# Shaping a nanobody against PqqD

A lysine offers a binder two kinds of chemistry: a hydrocarbon stem to lean against and a positive tip to pair with. One such lysine lies on a helix of the target, coenzyme PQQ synthesis protein D (PqqD) from Paracoccus, among a mixture of nonpolar and acidic residues.

Target sequence: MKKDGGYVWIDPDLMQQLIETRDPLYAVGFIVLASYVDDRGRVSCKKAIDGLVAAFSEIDEMQAKALLARFVEAGLATVDDQTIILPGCGTAFIPNQKHKAPGSSSRK

The binder is a nanobody of 116 residues, with three variable loops, CDR1 to CDR3, on a supporting framework.

Starting sequence: EVQLVESGGGLVQAGGSLRLSCAASGSILGTDLIGWYRQAPGKQRVVVASIDDDDTLNYSNSVKGRFTISRDNAKNTVYLQMNSLKPEDTAVYYCWLLTGNFVEYWGQGTQVTVSS

Here is the predicted structure of the unmutated complex.
């Protein structure tokens, strides 16, 4: 999913935690996963797995699932009804002009 | 809670075969993955093979063509048929189950030793 007009955010303490593992696949893998979540930090399990496999030539579906399990064990992710939730991250659209400076649109 | 019990390990000559079994203490239906890791002496535990809930099979590159994973849902058991064994396959083999919520369960491991 492209993020045109938006951004991915990750909690700074979480980012530091990822860096401290000194495991680039783990850290970059989490960032890749975070790039697929919606504005509530949610992504389907299937999309998460497919995204990880697509991003890394050196991992397959089994390794992607094992990586997701590490995120769950570490408390970086939870799962509900085939949906992965990343509480320390999410995506946000940069609002187009309808969310401009409060003075221009806050008459209501 | 799920309990996993491995069996079938042992000593075998290079080129030989072994069949590992992993019995689960409950239904393995609805699990996301069930399969095998191995840990060689002095090395990290690595994924070997798995079966997902729609019977898609996954193998690490080092075992493709030599190992075959299968399961018997009625017995809540997963198998690893290991053919053309090499000394490099010497490791403790762990049964591993991953739930749909990505919670891991591990067996205690079974030793496989391949002599040259």
């Amino acid at each position: 999913m492209k993020k045109d007009g938006g951004y991915v955010w990750i909690d700074p303490d979480l980012m530091q935690q990822l860096i401290e593992t000194r495991d680039p696949l783990y850290a970059v893998g989490f960032i890749v996963l975070a790039s697929y979540v919606d504005d509530r930090g949610r992504v389907s399990c299937k999309k998460a797995i497919d995204g990880l496999v697509a991003a890394f030539s050196e991992i397959d579906e089994m390794q992607a699932k094992a990586l997701l399990a590490r995120f769950v064990e570490a408390g970086l992710a939870t799962v509900d009804d085939q949906t992965i939730i990343l509480p320390g991250c999410g995506t946000a659209f940069i609002p187009n002009q309808k969310h401009k400076a409060p003075g221009s649109s806050s008459r209501k | 809670e799920v309990q996993l019990v491995e069996s079938g390990g042992g000593l075998v000559q290079a080129g030989g075969s072994l069949r590992l079994s992993c019995a689960a203490s409950g239904s393995i239906l609805g699990t996301d993955l069930i399969g095998w890791y191995r840990q060689a002496p002095g090395k990290q535990r690595v994924v070997v093979a798995s079966i997902d809930d729609d019977d898609t099979l996954n193998y690490s590159n080092s075992v493709k063509g030599r190992f075959t994973i299968s399961r018997d849902n009625a017995k809540n058991t997963v198998y690893l048929q290991m053919n053309s064994l090499k000394p490099e396959d010497t490791a403790v083999y762990y049964c591993w189950l991953l739930t749909g919520n990505f919670v891991e369960y591990w067996g205690q491991g079974t030793q496989v030793t391949v002599s040259s």

All structures and outcomes here are computed, and real binding may differ. Residues are numbered sequentially along each chain, without an antibody numbering scheme. Each variant is made from the baseline, the best design so far, and compared with it. The first baseline is the starting design, which has no reliably predicted position on the target.

## 1. p.Ser50Pro/p.Gly100Arg

Proline replaces Ser50 in the binder's CDR2, and arginine replaces Gly100 in CDR3. Neither original residue has a known partner.

The variant is predicted to bind worse and is dropped. It too lacks a dependable pose, so contacts offer no explanation. Both changes restrict the backbone, but whether that matters here is unknown.

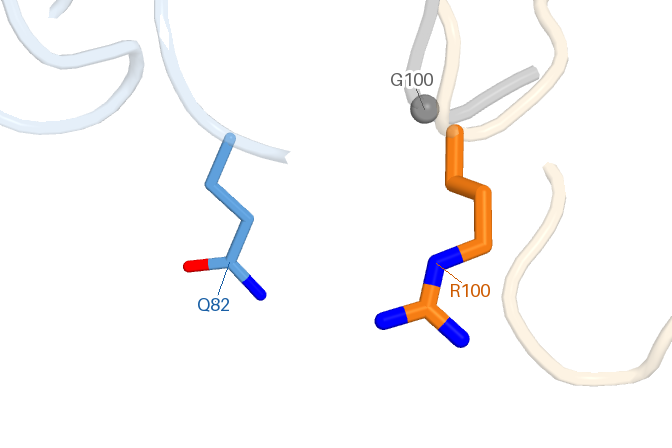
The p.Gly100Arg change is shown with target Gln82, with the old side chain gray, the new one orange and target residues blue, as in all close-ups. The close-ups each come from a single predicted structure, whose polar contacts are dashed; only those that persist from model to model count as bonds in the text.

## 2. p.Gly100Ala/p.Asn101Leu

Two neighbors in the binder's CDR3, Gly100 and Asn101, become more hydrophobic. Neither has established contacts.

Together the changes are predicted to be harmful, and the starting design stays. Added nonpolar surface generally pays when it is buried against a partner, and this variant finds no convincing placement that would bury it.

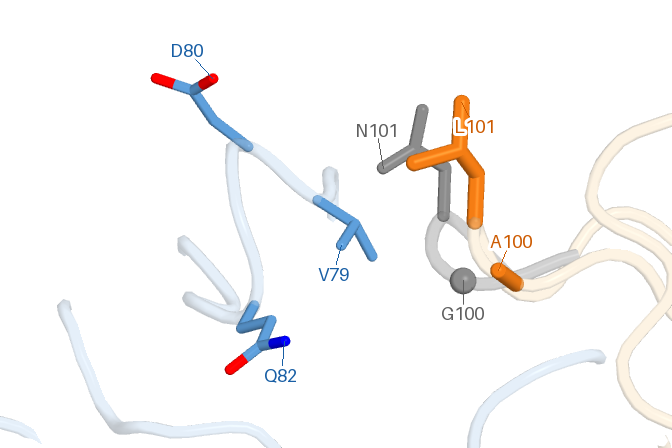
The p.Gly100Ala/p.Asn101Leu changes are shown with target Val79, Asp80 and Gln82.

## 3. p.Leu33Lys/p.Ser50Pro/p.Phe102Tyr

Each binder loop receives a change: a positive charge in CDR1, a proline in CDR2 and a ring hydroxyl in CDR3. No contacts can be assigned to the old residues.

This combination is predicted to bind worse and is set aside. Its pose remains uncertain, and no single change can be blamed.

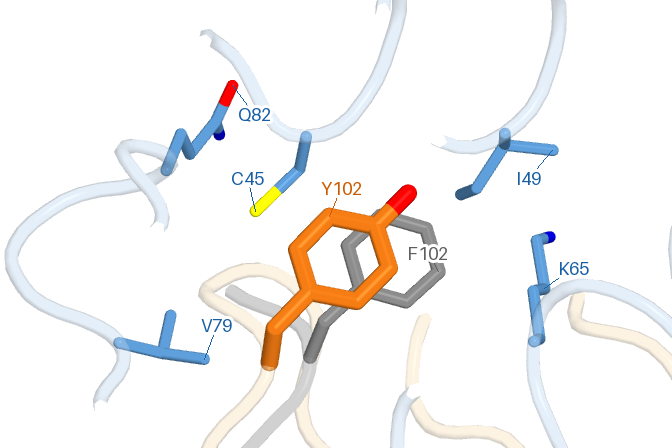
With the old binder laid onto the new pose, p.Phe102Tyr is shown with target Cys45, Ile49, Lys65, Val79 and Gln82.

## 4. p.Trp96Val/p.Phe102Val

The binder's Trp96 and Phe102, two CDR3 aromatics without defined partners, both shrink to valine.

The exchange is predicted to be harmful, leaving the baseline as it was. Valine offers much less packing surface than either ring, although without a trustworthy pose that explanation is only a guess.

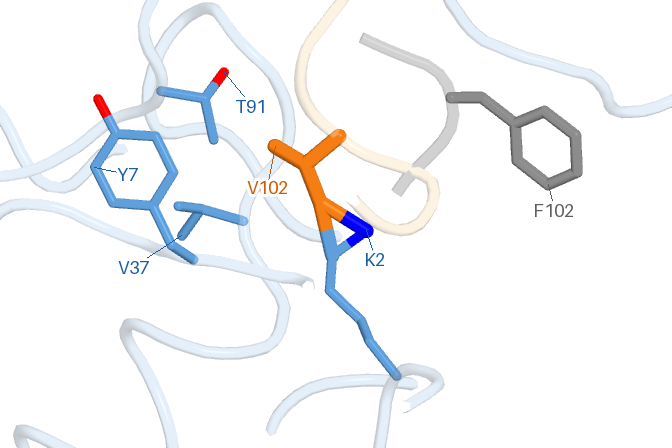
The p.Phe102Val change is shown with target Lys2, Tyr7, Val37 and Thr91, the old binder being laid onto the new pose.

## 5. p.Asp32Ser/p.Asn58Ser

Serine replaces both Asp32 in the binder's CDR1 and Asn58 in CDR2. Neither has known contacts to lose.

The variant is predicted to bind better and becomes the baseline. A credible pose now emerges, in which binder Ser32 forms backbone and side-chain hydrogen bonds to Lys65, a lysine on a target helix. Binder Ser58 makes no consistent contact. The new bonds may help fix the orientation, but the two changes are not tested separately.

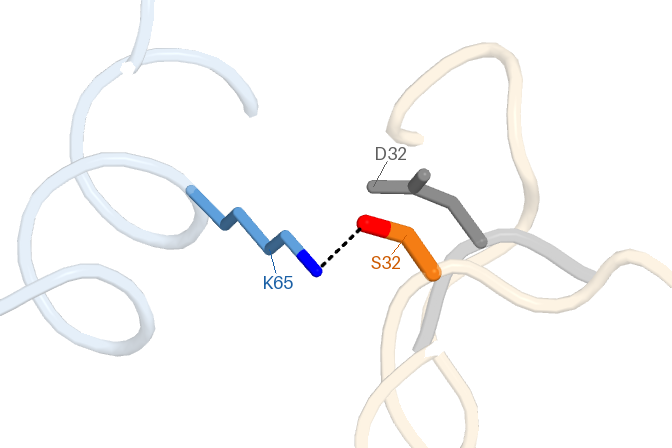
The p.Asp32Ser change is shown with target Lys65.

## 6. p.Asp52Glu/p.Asp53Tyr/p.Phe102Pro

In the binder's CDR2, Asp52 lies near the like charge of target Glu61, while Asp53 forms a salt bridge with target Lys65. In CDR3, Phe102 rests against target Cys45, Lys65, Leu68, Ala69 and Val79.

Replacing all three is predicted to be very harmful, and the variant is discarded. The pose is no longer reliable. Tyrosine cannot keep the charge pair and proline cannot cover the same broad patch, so either loss could be responsible.

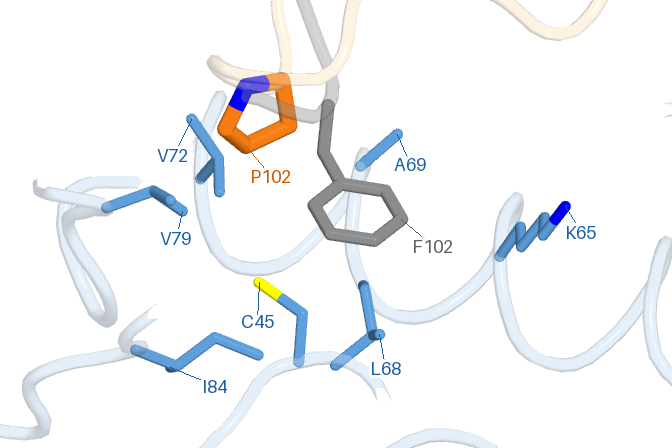
With the variant laid onto the earlier pose, p.Phe102Pro is shown with target Cys45, Lys65, Leu68, Ala69, Val72, Val79 and Ile84.

## 7. p.Glu104Ser

Glu104, late in the binder's CDR3, lies against target Ala69. Serine is shorter and uncharged.

This single change is predicted to be helpful and is carried forward. Ser104 only grazes Ala69, and binder Phe102 also stops packing against that residue, so added contact cannot explain the gain. Possibly a carboxylate is costly beside a nonpolar methyl group, with the acidic target Glu73 one helical turn away.

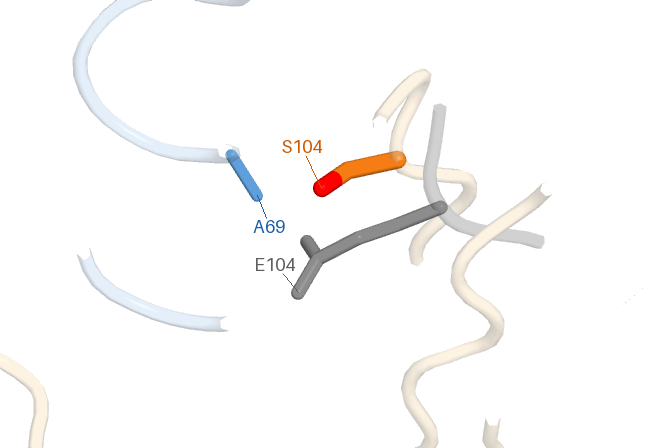
The p.Glu104Ser change is shown with target Ala69.

## 8. p.Leu98Val/p.Phe102Tyr

Both changes fall in the binder's CDR3. Leu98 contacts target Lys65 and Ala69, and Phe102 contacts target Cys45, Lys65 and Leu68.

The resulting design is predicted to bind better and takes over as the baseline. Val98 keeps only Ala69, while Tyr102 spans Lys65, Leu68, Ala69 and Val79. Elsewhere, binder Leu33 meets target Ala66, binder Thr56 meets target Met62, and binder Asp52 pairs with Lys65, although binder Ser32 loses a hydrogen bond to that lysine. The benefit may come from this general reseating. Since p.Phe102Tyr also appears in the rejected variant 3, it is no guarantee of improvement.

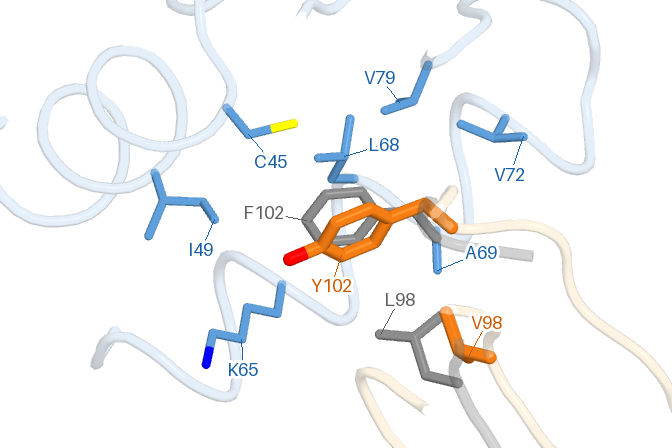
The p.Leu98Val/p.Phe102Tyr changes are shown with target Cys45, Ile49, Lys65, Leu68, Ala69, Val72 and Val79.

## 9. p.Ser32Glu/p.Val98Leu/p.Gly100Asp

The binder gains two acids, and position 98 returns to leucine. Beforehand, Ser32 and Gly100 have no lasting contacts, and Val98 rests on target Ala69.

All three changes are kept, as the set is predicted to be helpful. Binder Glu32 lies along target Lys65 and forms a salt bridge with it, Asp100 makes a backbone hydrogen bond to target Gln82, and Leu98 retains Ala69. Binder Val47 and Ser50 replace Leu33 and Asp52 against target Met62, and Leu33 also leaves target Ala66. Glutamate plausibly suits the lysine because it engages both stem and tip, which the starting design's shorter aspartate may do less easily.

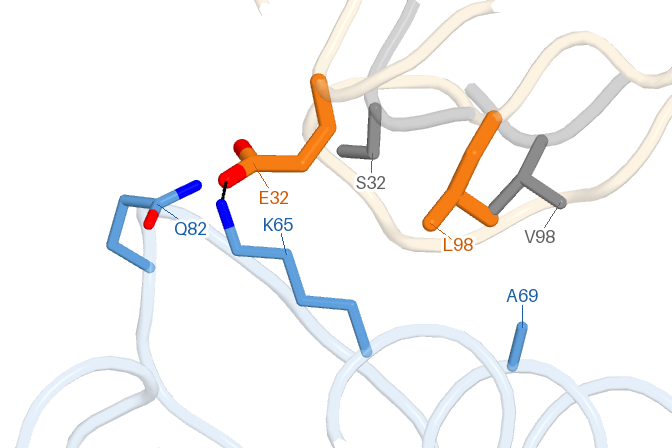
The p.Ser32Glu/p.Val98Leu changes are shown with target Lys65, Ala69 and Gln82.

## 10. p.Glu32Thr/p.Tyr59Ile/p.Asp100Thr

Threonines replace binder Glu32, which pairs with target Lys65, and Asp100, which bonds to target Gln82. Isoleucine replaces CDR2 Tyr59, which brushes target Asp60 and Met62.

The variant is predicted to bind much worse and is not kept. Thr32 offers Lys65 only a hydrogen bond, Thr100 merely skims target Val79, and Ile59 has no regular partner. Binder Leu33 regains Met62, apparently too little to offset the lost salt bridge and Gln82 bond.

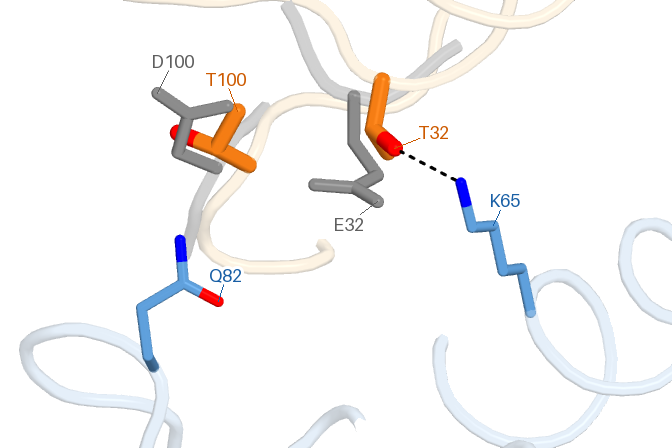
The p.Glu32Thr/p.Asp100Thr changes are shown with target Lys65 and Gln82.

## 11. p.Tyr102Thr

Binder Tyr102 covers target Cys45, Lys65, Leu68, Ala69 and Val79. Threonine keeps a hydroxyl but has no ring.

On its own, this change is predicted to be severely harmful, so tyrosine stays. The variant has no dependable pose. A short polar side chain probably cannot bridge the largely nonpolar surface between the target's helix and the strand carrying Val79.

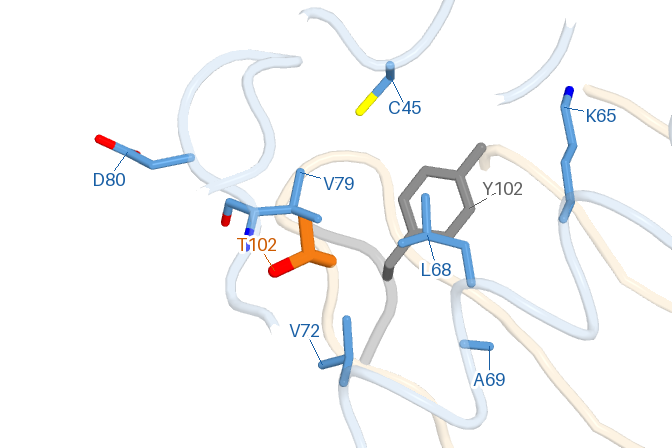
The p.Tyr102Thr variant is laid onto the earlier pose, with target Cys45, Lys65, Leu68, Ala69, Val72, Val79 and Asp80.

## 12. p.Glu32Tyr/p.Tyr59Trp

Binder Glu32, the salt-bridge partner of target Lys65, becomes aromatic. Binder Tyr59, lightly touching target Asp60 and Met62, gets a larger ring.

The baseline stands, because this pair is predicted to bind far worse. Tyr32 makes no stable contact, and Trp59 touches the same residues just as lightly. As in variant 10, loss of the charge pair is a likely cause, though both variants also alter position 59.

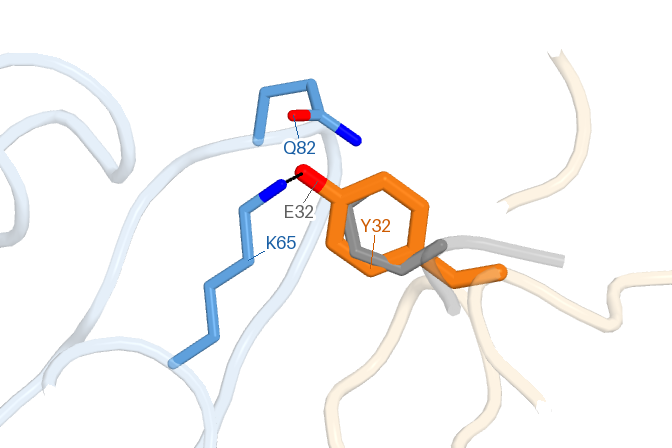
The p.Glu32Tyr change is shown with target Lys65 and Gln82.

## 13. p.Ser58Ile/p.Leu98Val

Binder Ser58 now sits against target Met62, and Leu98 against target Ala69. Both become residues that branch next to the backbone.

The pair is predicted to be strongly harmful and is rejected. Both contacts survive, binder Leu33 reaches Met62, and binder Asp53 pairs with target Lys65, but binder Trp96 loses target Ala66. The contacts do not clearly explain so large a drop. Valine at 98 is part of the favorable variant 8, so suspicion leans toward the bulkier Ile58.

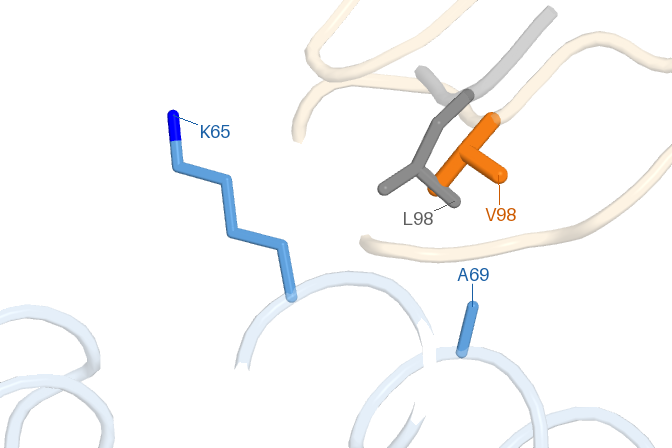
The p.Leu98Val change is shown with target Lys65 and Ala69.

## 14. p.Leu33Ile/p.Ser58Asn

Binder Leu33, which leans on target Lys65, becomes its isomer. Binder Ser58, against target Met62, reverts to the original asparagine.

This design is predicted to bind much worse and is left behind. Ile33 touches both Met62 and Lys65, while Asn58 has no steady partner. Together with variants 5 and 13, this suggests that position 58 prefers a small side chain, although it never changes alone.

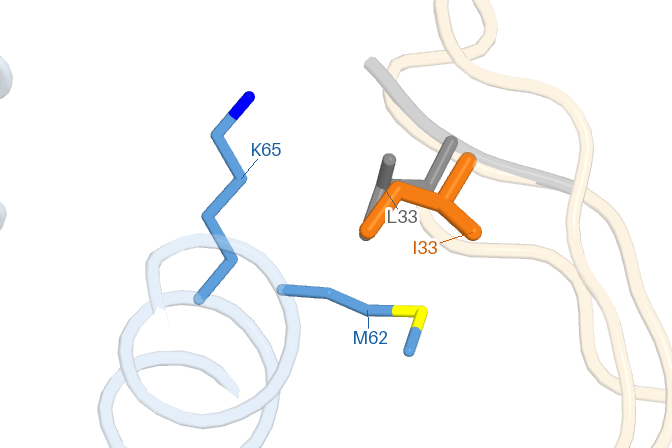
The p.Leu33Ile change is shown with target Met62 and Lys65.

## 15. p.Leu98Ile/p.Asp100Val/p.Ser104Asn

Three residues change in the binder's CDR3. Leu98 rests on target Ala69, Asp100 makes its backbone bond to target Gln82, and Ser104 grazes Ala69.

These changes are predicted to be harmful, and none is retained. Ile98 keeps Ala69, and Asn104 brushes target Ala69 and Glu73. Val100 makes only glancing contact with target Val79 and Gln82. The missing hydrogen bond may account for the decline, perhaps because a branched residue alters the loop's shape.

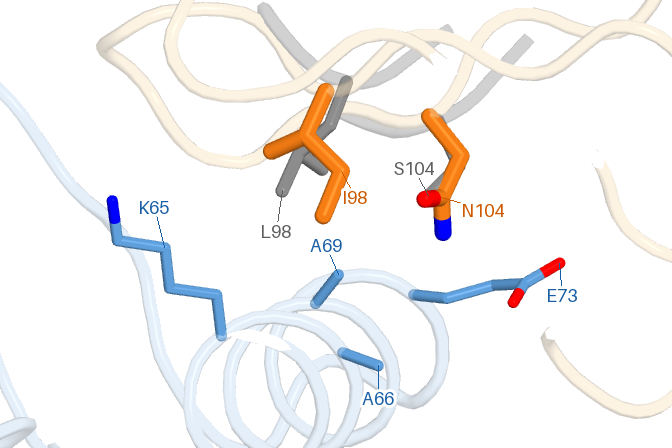
The p.Leu98Ile/p.Ser104Asn changes are shown with target Lys65, Ala66, Ala69 and Glu73.

## 16. p.Gly30Ser/p.Tyr59Phe/p.Asn101Arg

Gly30 in the binder's CDR1 has no regular partner, and Tyr59 skims target Asp60 and Met62. Asn101 in CDR3 lightly touches target Val72, Val79, Asp80 and Asp81.

With all three replaced, the nanobody is predicted to bind better, making it the new baseline. Ser30 and Phe59 behave much like their predecessors, whereas Arg101 forms a salt bridge with target Asp80. A long, positive side chain suits this acidic stretch and is the likeliest contributor, though it is not isolated.

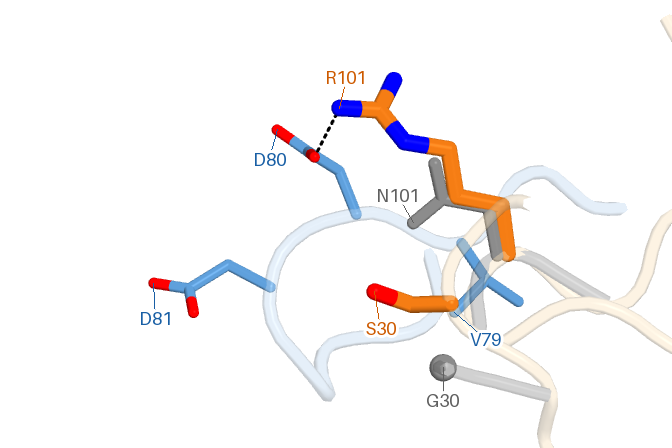
The p.Gly30Ser/p.Asn101Arg changes are shown with target Val79, Asp80 and Asp81.

## 17. p.Tyr102Leu

Binder Tyr102 lies against target Lys65, Leu68 and Val79. Leucine is hydrophobic but smaller and not flat.

The change is predicted to be harmful, and tyrosine remains. Leu102 holds Leu68 and Val79 but loses Lys65, while binder Arg101 gains a hydrogen bond to the backbone of Val79. Leucine appears to preserve part of the packing that threonine cannot, yet a ring seems needed to cover the lysine's stem as well.

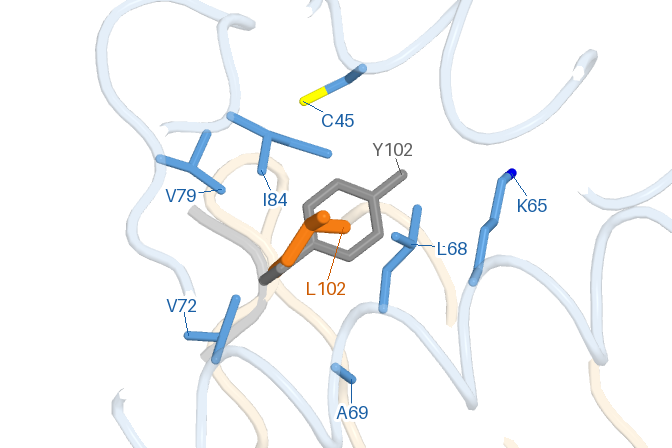
The p.Tyr102Leu change is shown with target Cys45, Lys65, Leu68, Ala69, Val72, Val79 and Ile84.

## The best design

Variant 16 is the best overall. It has a confidently modelled interface and is predicted to bind far better than the starting design, from which it differs by p.Gly30Ser/p.Asp32Glu/p.Asn58Ser/p.Tyr59Phe/p.Gly100Asp/p.Asn101Arg/p.Phe102Tyr/p.Glu104Ser.

Final sequence: EVQLVESGGGLVQAGGSLRLSCAASGSILSTELIGWYRQAPGKQRVVVASIDDDDTLSFSNSVKGRFTISRDNAKNTVYLQMNSLKPEDTAVYYCWLLTDRYVSYWGQGTQVTVSS

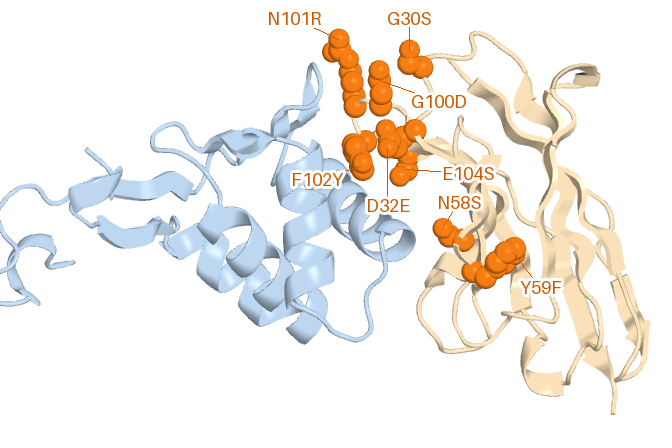
The final complex is shown with the target pale blue, the binder pale orange and the side chains that differ from the start as orange spheres.

## What PqqD asks of a binder

The predictions favor an aromatic ring at binder position 102, spanning target Lys65, Leu68 and Val79. They also favor two salt bridges, from binder Glu32 to target Lys65 and from binder Arg101 to target Asp80.

Packing along the target helix completes the interface. Binder Trp96 covers target Ala66, and an aliphatic residue at 98, here leucine, covers target Ala69. The binder's framework Val47 meets target Met62, Gln63 and Ala66, while the small Ser50 and Ser58 sit against Met62.

The clearest things to avoid, each tested alone, are threonine or leucine at binder position 102 and glutamate at 104. Grouped changes argue more tentatively against removing the acid at 32 once it pairs with the lysine, enlarging 58, or placing threonine or valine at 100.